# Substitutions in a minibinder against a DUF1330 protein

The binder covers a surface of its target, a DUF1330 domain-containing protein from Hyphomicrobiales, where a helix runs through a short loop into a strand, with neighbouring strands and loops alongside. This patch offers exposed backbone, small nonpolar side chains, arginines on one flank and acidic residues on the other.

Target sequence: MGQMGSVSAHPAPLETAGHPMNPIEITLQALDAAERALPPGQPVYMLNLLRYRAHARYEDGFDATPCSGREALHERYRPAFRRLAAGQPLVRMFSGPVLASLVGPQGERWDEAALNEYGDFATFRSIVDTETYRREAAPHRHAALEDFRLFALVKAM

The starting design is a helical minibinder of 89 residues: MSALLRLILRRTAKQSYAMAKKHAQSAADFLAEFIKEHGGGEENLEEFLDALQDKFLLSDEEVDEIRKDILENGGIDATLKDLQEFVAQ

Predicted structure:
Amino acid sequence: MGQMGSVSAHPAPLETAGHPMNPIEITLQALDAAERALPPGQPVYMLNLLRYRAHARYEDGFDATPCSGREALHERYRPAFRRLAAGQPLVRMFSGPVLASLVGPQGERWDEAALNEYGDFATFRSIVDTETYRREAAPHRHAALEDFRLFALVKAM
Amino acid sequence: MSALLRLILRRTAKQSYAMAKKHAQSAADFLAEFIKEHGGGEENLEEFLDALQDKFLLSDEEVDEIRKDILENGGIDATLKDLQEFVAQ
Repeated sequence: MGQMGSVSAHPAPLETAGHPMNPIEITLQALDAAERALPPGQPVYMLNLLRYRAHARYEDGFDATPCSGREALHERYRPAFRRLAAGQPLVRMFSGPVLASLVGPQGERWDEAALNEYGDFATFRSIVDTETYRREAAPHRHAALEDFRLFALVKAM
Repeated sequence: MSALLRLILRRTAKQSYAMAKKHAQSAADFLAEFIKEHGGGEENLEEFLDALQDKFLLSDEEVDEIRKDILENGGIDATLKDLQEFVAQ
């Protein structure tokens, strides 16, 4: 299940009190741009690249017991995401650990990649562009991940 | 009709019949592979449900519905047969 395109409809992260925000938020601007770029009514494939924190890092005041980043994603985020996605047409095409980087910027590292098929982009957006997702799922993904990439693809053929 | 097939049909209701067939085929292939590797007996039911939940991103409620159906209506094999019959139509 990897990250299913976590989205919070708020501005790009800003620095706070000496704790730089990780650019892992999906902004409303990015969602609007993707919706314009993708053909409507066709399956979309969401490619996730994930790098986990050793220890999940929640914002001050969030009530969560300590866990690893991987645990926060797999045991907290994914159940919340699945609940929010109930009844929607989606399938995990594959996922797996990233064991080597053959080409990339120096120092780039990923732990896991996943590709998930959604019935269309509107299906994806209907799950992640919600107050419930922002409240119940997104905090776990933000706590779990040191870095993250999310790309929306369609099949060429 | 198995609970898994009903769920697939509900999930794809706003899509196309081709999408329903595609998802049902994917589910059938997944079930057949699981049975080949682990057997279709009830002793593997929870492992099966965990893997199914992961593959189709099922909610806990959806898994509970499928579990009940499998336990009452002929096991994983019956669900596979139902999916295969739908795909063959």

Nothing here was measured; structures and effects on binding are all computed. Each variant is built on and compared with the reference, meaning the best design so far, which at first is the starting design.

1. K22Q/F56Y is predicted to bind more weakly. Binder Lys22, in helix 2, forms a salt bridge with target Glu117 and a hydrogen bond to target Tyr45, whereas neutral glutamine only grazes Glu117. At binder position 56, in helix 3, tyrosine rests against target Val91 as phenylalanine does. The lost polar contacts are the likelier cause, though the two substitutions are not separated.

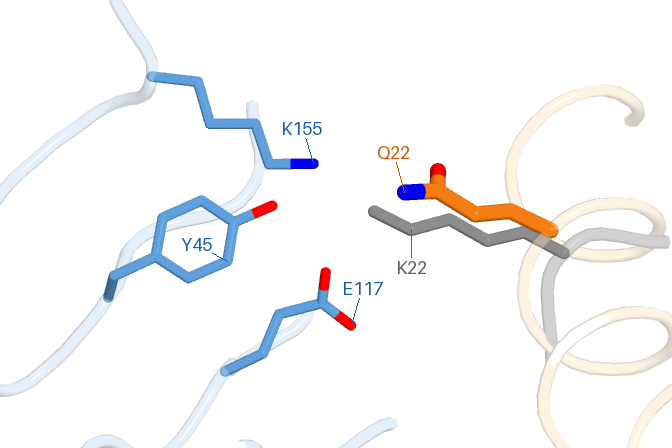
K22Q beside target Tyr45, Glu117 and Lys155, with the old side chain gray, the new one orange and target residues blue. Here and below, any dashes link polar atoms that lie close in one sampled model; a bond that most other predictions lack is treated as absent in the text.

2. With T12L, the modelled interface deteriorates. Binder Thr12, in helix 1, scarcely reaches target Pro89. Leucine does pack against it, but binder Gln15 and His23 both lose their contacts with that proline, so the larger side chain seems to gain its place at its neighbours' expense.

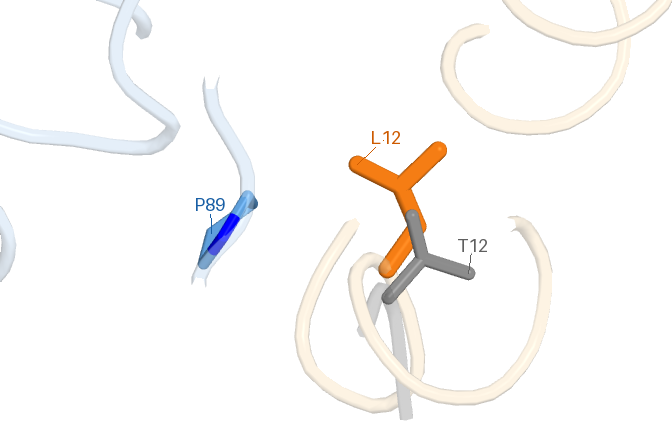
T12L shown with target Pro89.

3. R11E decreases predicted affinity. Binder Arg11, in helix 1, lies along target Gly87, Gln88 and Pro89 and hydrogen-bonds to the backbone of Gln88 and Leu90. Glutamate keeps the packing but loses those bonds, presumably because it has no hydrogen to donate to a carbonyl. Binder His23 also lets go of target Val91 and Glu117.

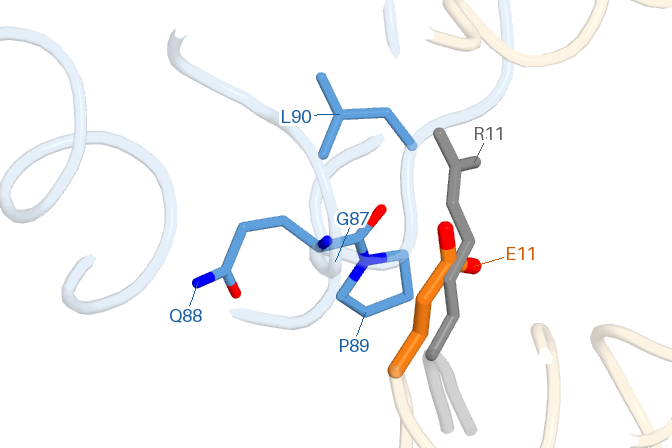
R11E with target Gly87, Gln88, Pro89 and Leu90.

4. K22H/D50K is predicted to be strongly deleterious. Binder His22 hydrogen-bonds to target Glu117, but the salt bridge and the bond to target Tyr45 are gone, and binder His23 loses its own bond to Glu117. A shorter, mostly neutral side chain is probably a poor stand-in for lysine. Binder position 50, in helix 3, has no stable target contact before or after, although its charge reversal could still contribute.

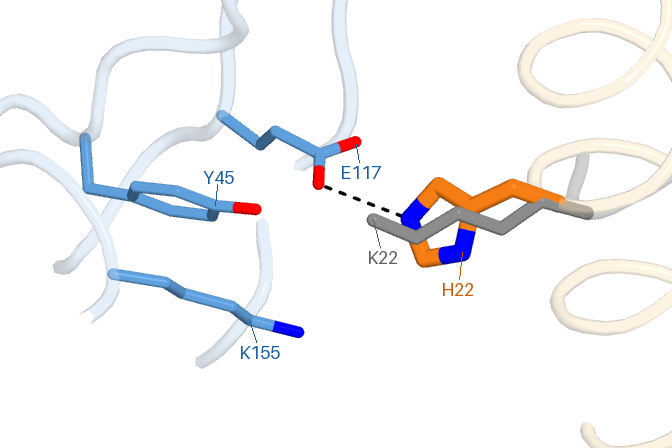
K22H near target Tyr45, Glu117 and Lys155.

5. The E62R variant is predicted to bind much more weakly. Binder Glu62, in helix 4, sits against target Ala86 and hydrogen-bonds to the backbone of Gly87; arginine merely brushes Ala86. A carboxylate can accept a bond from a backbone amide, which arginine's side chain cannot. Binder Arg11, Gln15 and His23 also shed contacts, suggesting that the disturbance spreads across the interface.

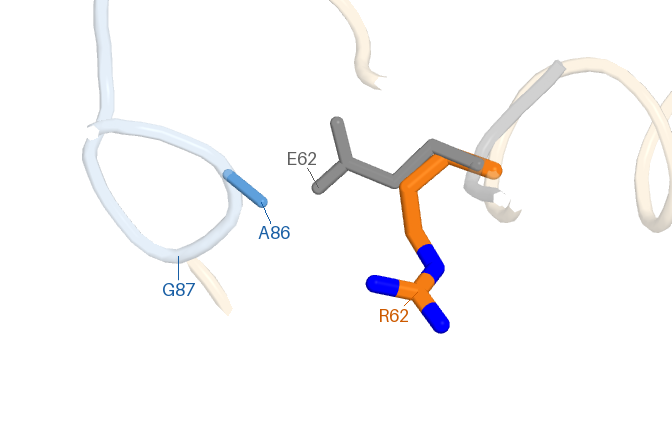
E62R beside target Ala86 and Gly87.

6. With K22L, predicted affinity decreases sharply. Leucine gives up the bonds to target Tyr45 and Glu117 and finds no lasting contact in return. This substitution isolates binder position 22, and implies that lysine's polar contacts are worth more than any repulsion from the nearby target Lys155.

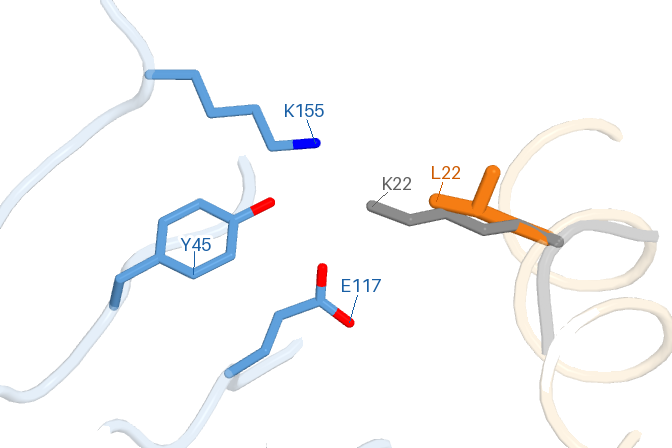
K22L with target Tyr45, Glu117 and Lys155.

7. D54E is predicted to be neutral and is not carried forward. Binder Asp54, in helix 3, forms a salt bridge with target Arg92, and the longer glutamate reaches target Arg82 as well. The added pairing brings no evident benefit, perhaps because ordering and desolvating flexible charged groups costs about as much as it returns.

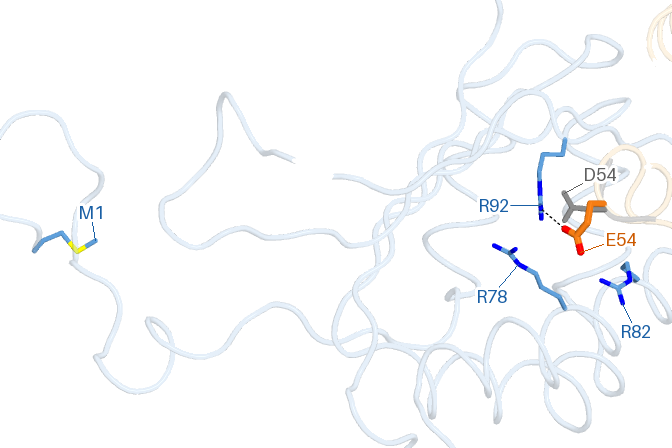
D54E with target Met1, Arg78, Arg82 and Arg92.

8. M19F/L58P makes the modelled interface deteriorate severely. Binder Met19, in helix 2, touches target Pro43, and phenylalanine extends that packing to Pro89 and Gly119, while binder Gln15 and His23 come away from Pro89. In the loop after helix 3, binder Leu58 makes a backbone hydrogen bond to target Arg82 that disappears with proline, which restricts the backbone and lacks an amide hydrogen. Either crowding or the altered loop could be responsible.

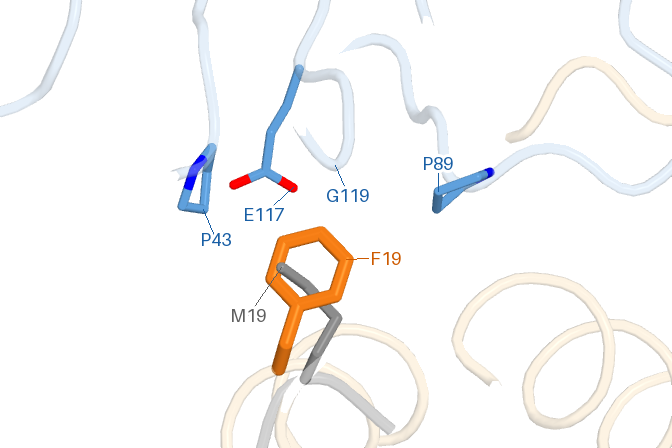
M19F among target Pro43, Pro89, Glu117 and Gly119.

9. Q15H is predicted to bind more tightly and becomes the reference. From the loop between binder helices 1 and 2, histidine packs against target Pro89 and Gly119, as glutamine does, and binder Met19 now meets Pro89 too. The compact, flat ring may fit against proline and glycine while leaving room for its neighbours.

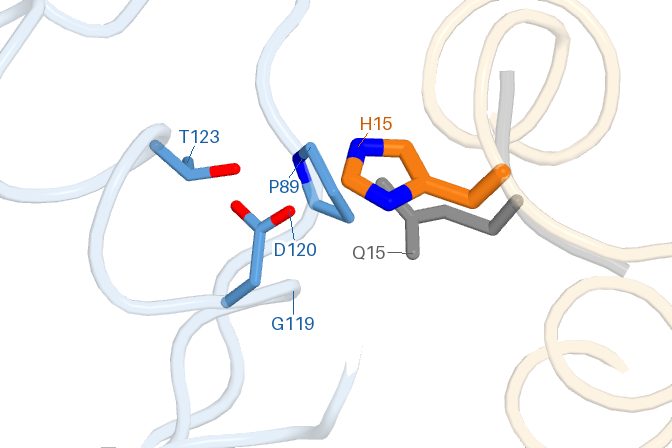
Q15H with target Pro89, Gly119, Asp120 and Thr123.

10. For H15R/H23K, predicted affinity decreases greatly. Binder Arg15 leaves target Pro89 and Gly119 for a salt bridge with Asp120 and a hydrogen bond to Thr123. In helix 2, binder Lys23 trades histidine's hydrogen bond to target Glu117 for a salt bridge and abandons its packing on Pro89 and Val91. Binder Arg11 and Met19 lose Pro89 as well. Taken together, the new charge pairs apparently cannot make up for uncovering this nonpolar patch.

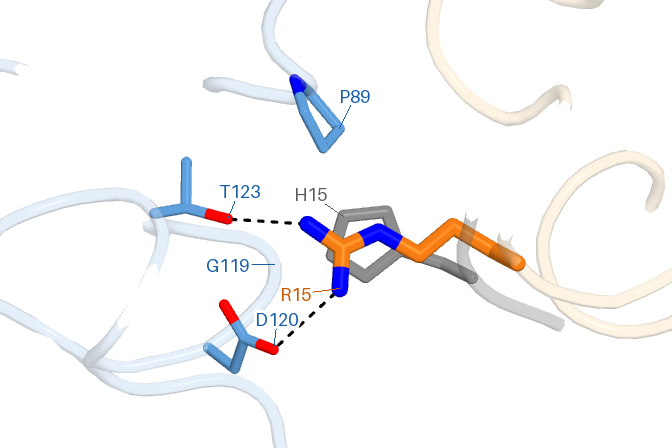
H15R with target Pro89, Gly119, Asp120 and Thr123.

11. K22R/L57I is predicted to be beneficial, and both substitutions join His15 in the reference. Binder Arg22 keeps the salt bridge to target Glu117, without the bond to Tyr45 or the close approach to Lys155. In the loop after helix 3, binder Ile57 retains leucine's contacts with target Phe81, Leu90 and Arg92 and exchanges Val91 for Arg82. Binder Asp54 gains a backbone hydrogen bond to target Arg92, binder Ser59 replaces Glu62 against target Ala86, and binder Arg11 loses its bond to target Leu90. Neither substitution can be credited alone.

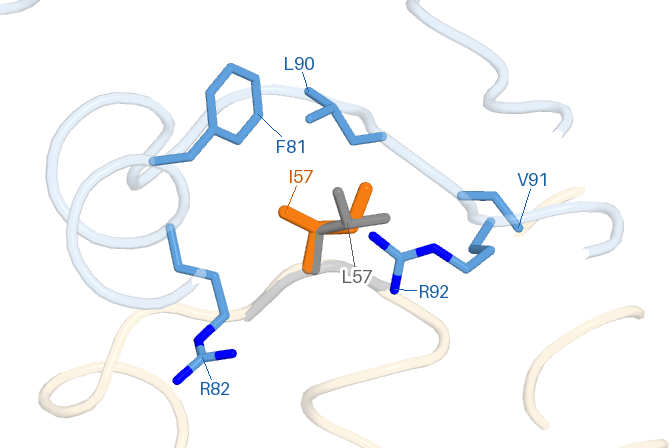
L57I among target Phe81, Arg82, Leu90, Val91 and Arg92.

12. Q53D/K55D is predicted to bind far more weakly. In helix 3 of the reference, Gln53 leans on target Arg82, and binder Lys55 hydrogen-bonds to the backbone of target Arg92, including a main-chain pairing. The variant cannot be placed reliably on the target, so there are no new contacts to interpret. Adding acids near arginines is evidently no guarantee of a better fit.

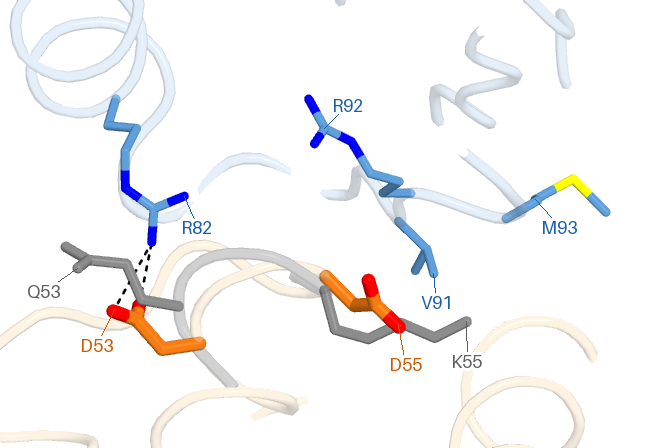
Q53D/K55D with target Arg82, Val91, Arg92 and Met93.

13. With D54E/F56M, predicted affinity decreases. Binder Asp54 now pairs with target Arg78 and Arg92, and glutamate again adds Arg82. Binder Met56 keeps the contact with target Val91, while binder Met19 slips off target Pro89. Since D54E alone is predicted to be neutral, suspicion falls on the loss of the aromatic ring, though that comparison uses an earlier reference.

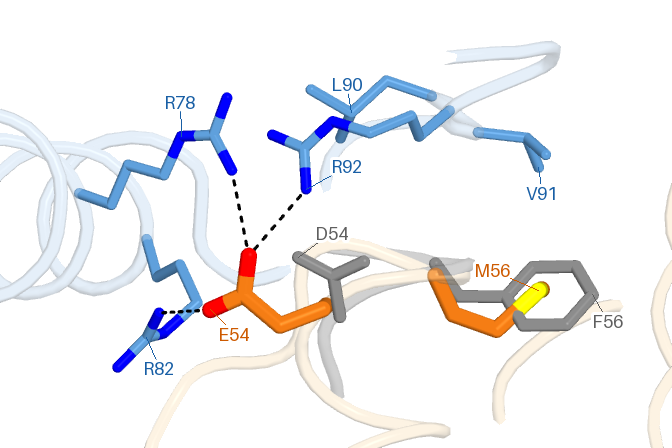
D54E/F56M with target Arg78, Arg82, Leu90, Val91 and Arg92.

14. K55E is predicted to be highly deleterious. Binder Glu55 loses the hydrogen bonds to the backbone of target Arg92 and hardly touches that residue, and binder Ser59 leaves target Ala86. Glutamate has the same main-chain atoms as lysine, so the side chain probably helps set how this part of the binder meets the target strand.

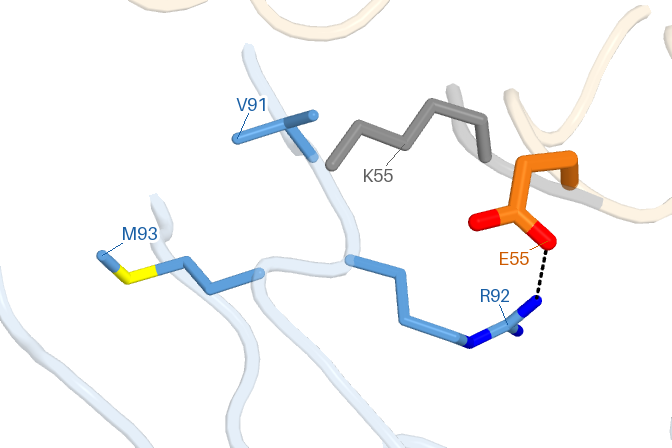
K55E beside target Val91, Arg92 and Met93.

15. With H15N/F56Y, the modelled interface deteriorates markedly. The smaller binder Asn15 only skims target Pro89 and Gly119, and binder Met19 and His23 both lose Pro89. Binder Tyr56 still lies against target Val91. The contacts point to position 15, but tyrosine is not tested alone and may share the blame.

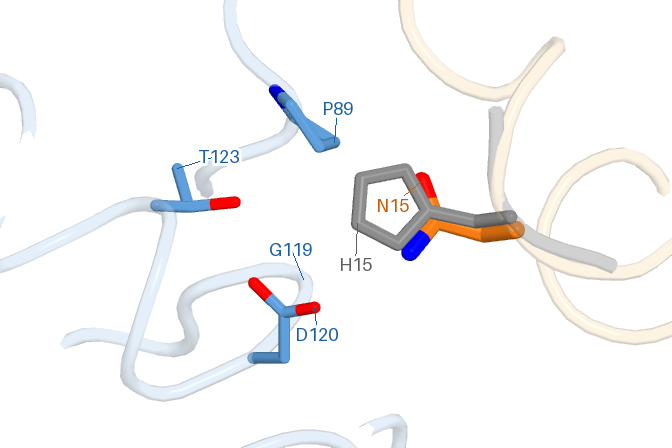
H15N with target Pro89, Gly119, Asp120 and Thr123.

16. T12M is predicted to bind much more weakly. Like leucine at this position, methionine packs against target Pro89 while other binder residues, here Met19 and His23, lose it. Binder Arg11 regains its bond to the backbone of target Leu90, but that does not compensate. Both substitutions suggest that position 12 has little room for a long side chain.

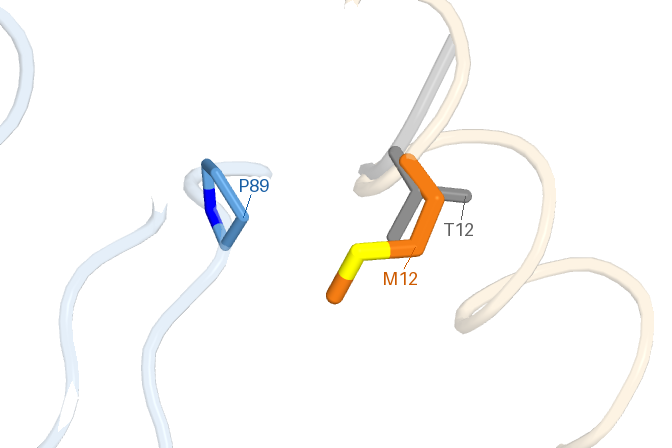
T12M shown with target Pro89.

17. H15S/R22H brings a large decrease in predicted affinity. Binder Ser15 makes no persistent contact with the target, and binder Met19 shifts from target Pro89 and Gly119 to Pro43. Binder His22 again offers target Glu117 a hydrogen bond in place of a salt bridge. Both losses echo earlier variants, and their shares cannot be separated.

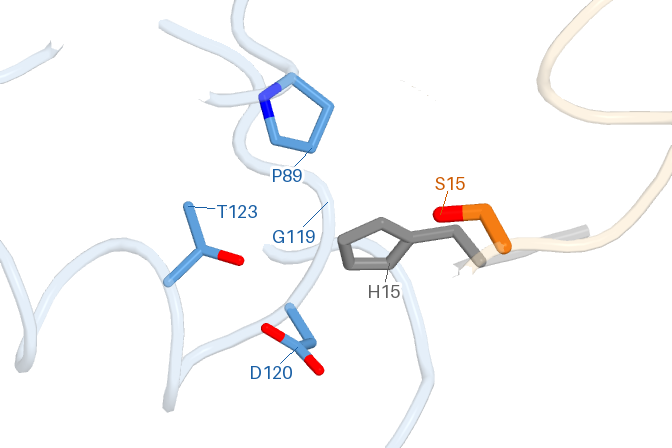
H15S with target Pro89, Gly119, Asp120 and Thr123.

18. With S26I, the modelled interface improves, and the substitution is kept. Binder Ser26, in helix 2, has no stable contact with the target, whereas isoleucine reaches target Val91. The branched nonpolar side chain probably buries more of the valine, and it does so without costing any existing contact.

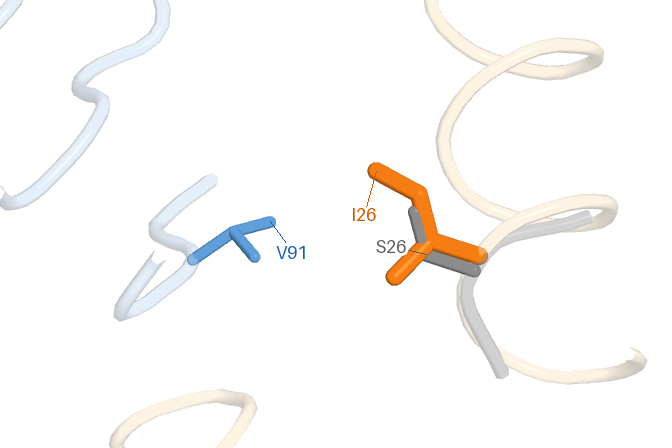
S26I shown with target Val91.

The best design of the series carries Q15H/K22R/S26I/L57I. It is predicted to bind far more tightly than the starting design, and its interface is modelled with confidence.

Final sequence: MSALLRLILRRTAKHSYAMAKRHAQIAADFLAEFIKEHGGGEENLEEFLDALQDKFILSDEEVDEIRKDILENGGIDATLKDLQEFVAQ

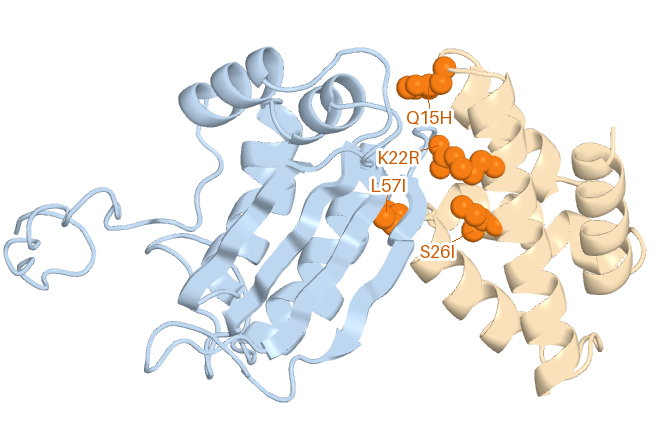
The final complex, with the target pale blue, the binder pale orange and side chains that differ from the start as orange spheres.

The predictions favor a binder that covers target Pro89, Val91 and Gly119 with side chains that fit together. Binder His15 and Met19 lie over Pro89 and Gly119, His23 spans Pro89 and Val91, and Ile26 and Phe56 supply nonpolar cover for Val91. A branched aliphatic residue at binder position 57 sits against target Phe81 and Leu90.

Around this patch, the predictions favor a long, positive side chain at binder position 22 to pair with target Glu117, and an acid of either length at position 54 for target Arg92. They also favor keeping the bonds to the target's backbone: binder Arg11 to Gln88, Lys55 to Arg92, and Glu62 to Gly87.

The changes to avoid are charge reversal at binder positions 11, 55 and 62, loss of the charge at 22, and long side chains at 12. On the less certain evidence of paired substitutions, the same goes for shorter residues or arginine at 15, phenylalanine at 19, lysine at 23, tyrosine or methionine at 56, and proline at 58. An extra salt bridge is not enough to raise predicted affinity here, and added packing is favored where it leaves the contacts around target Pro89 in place.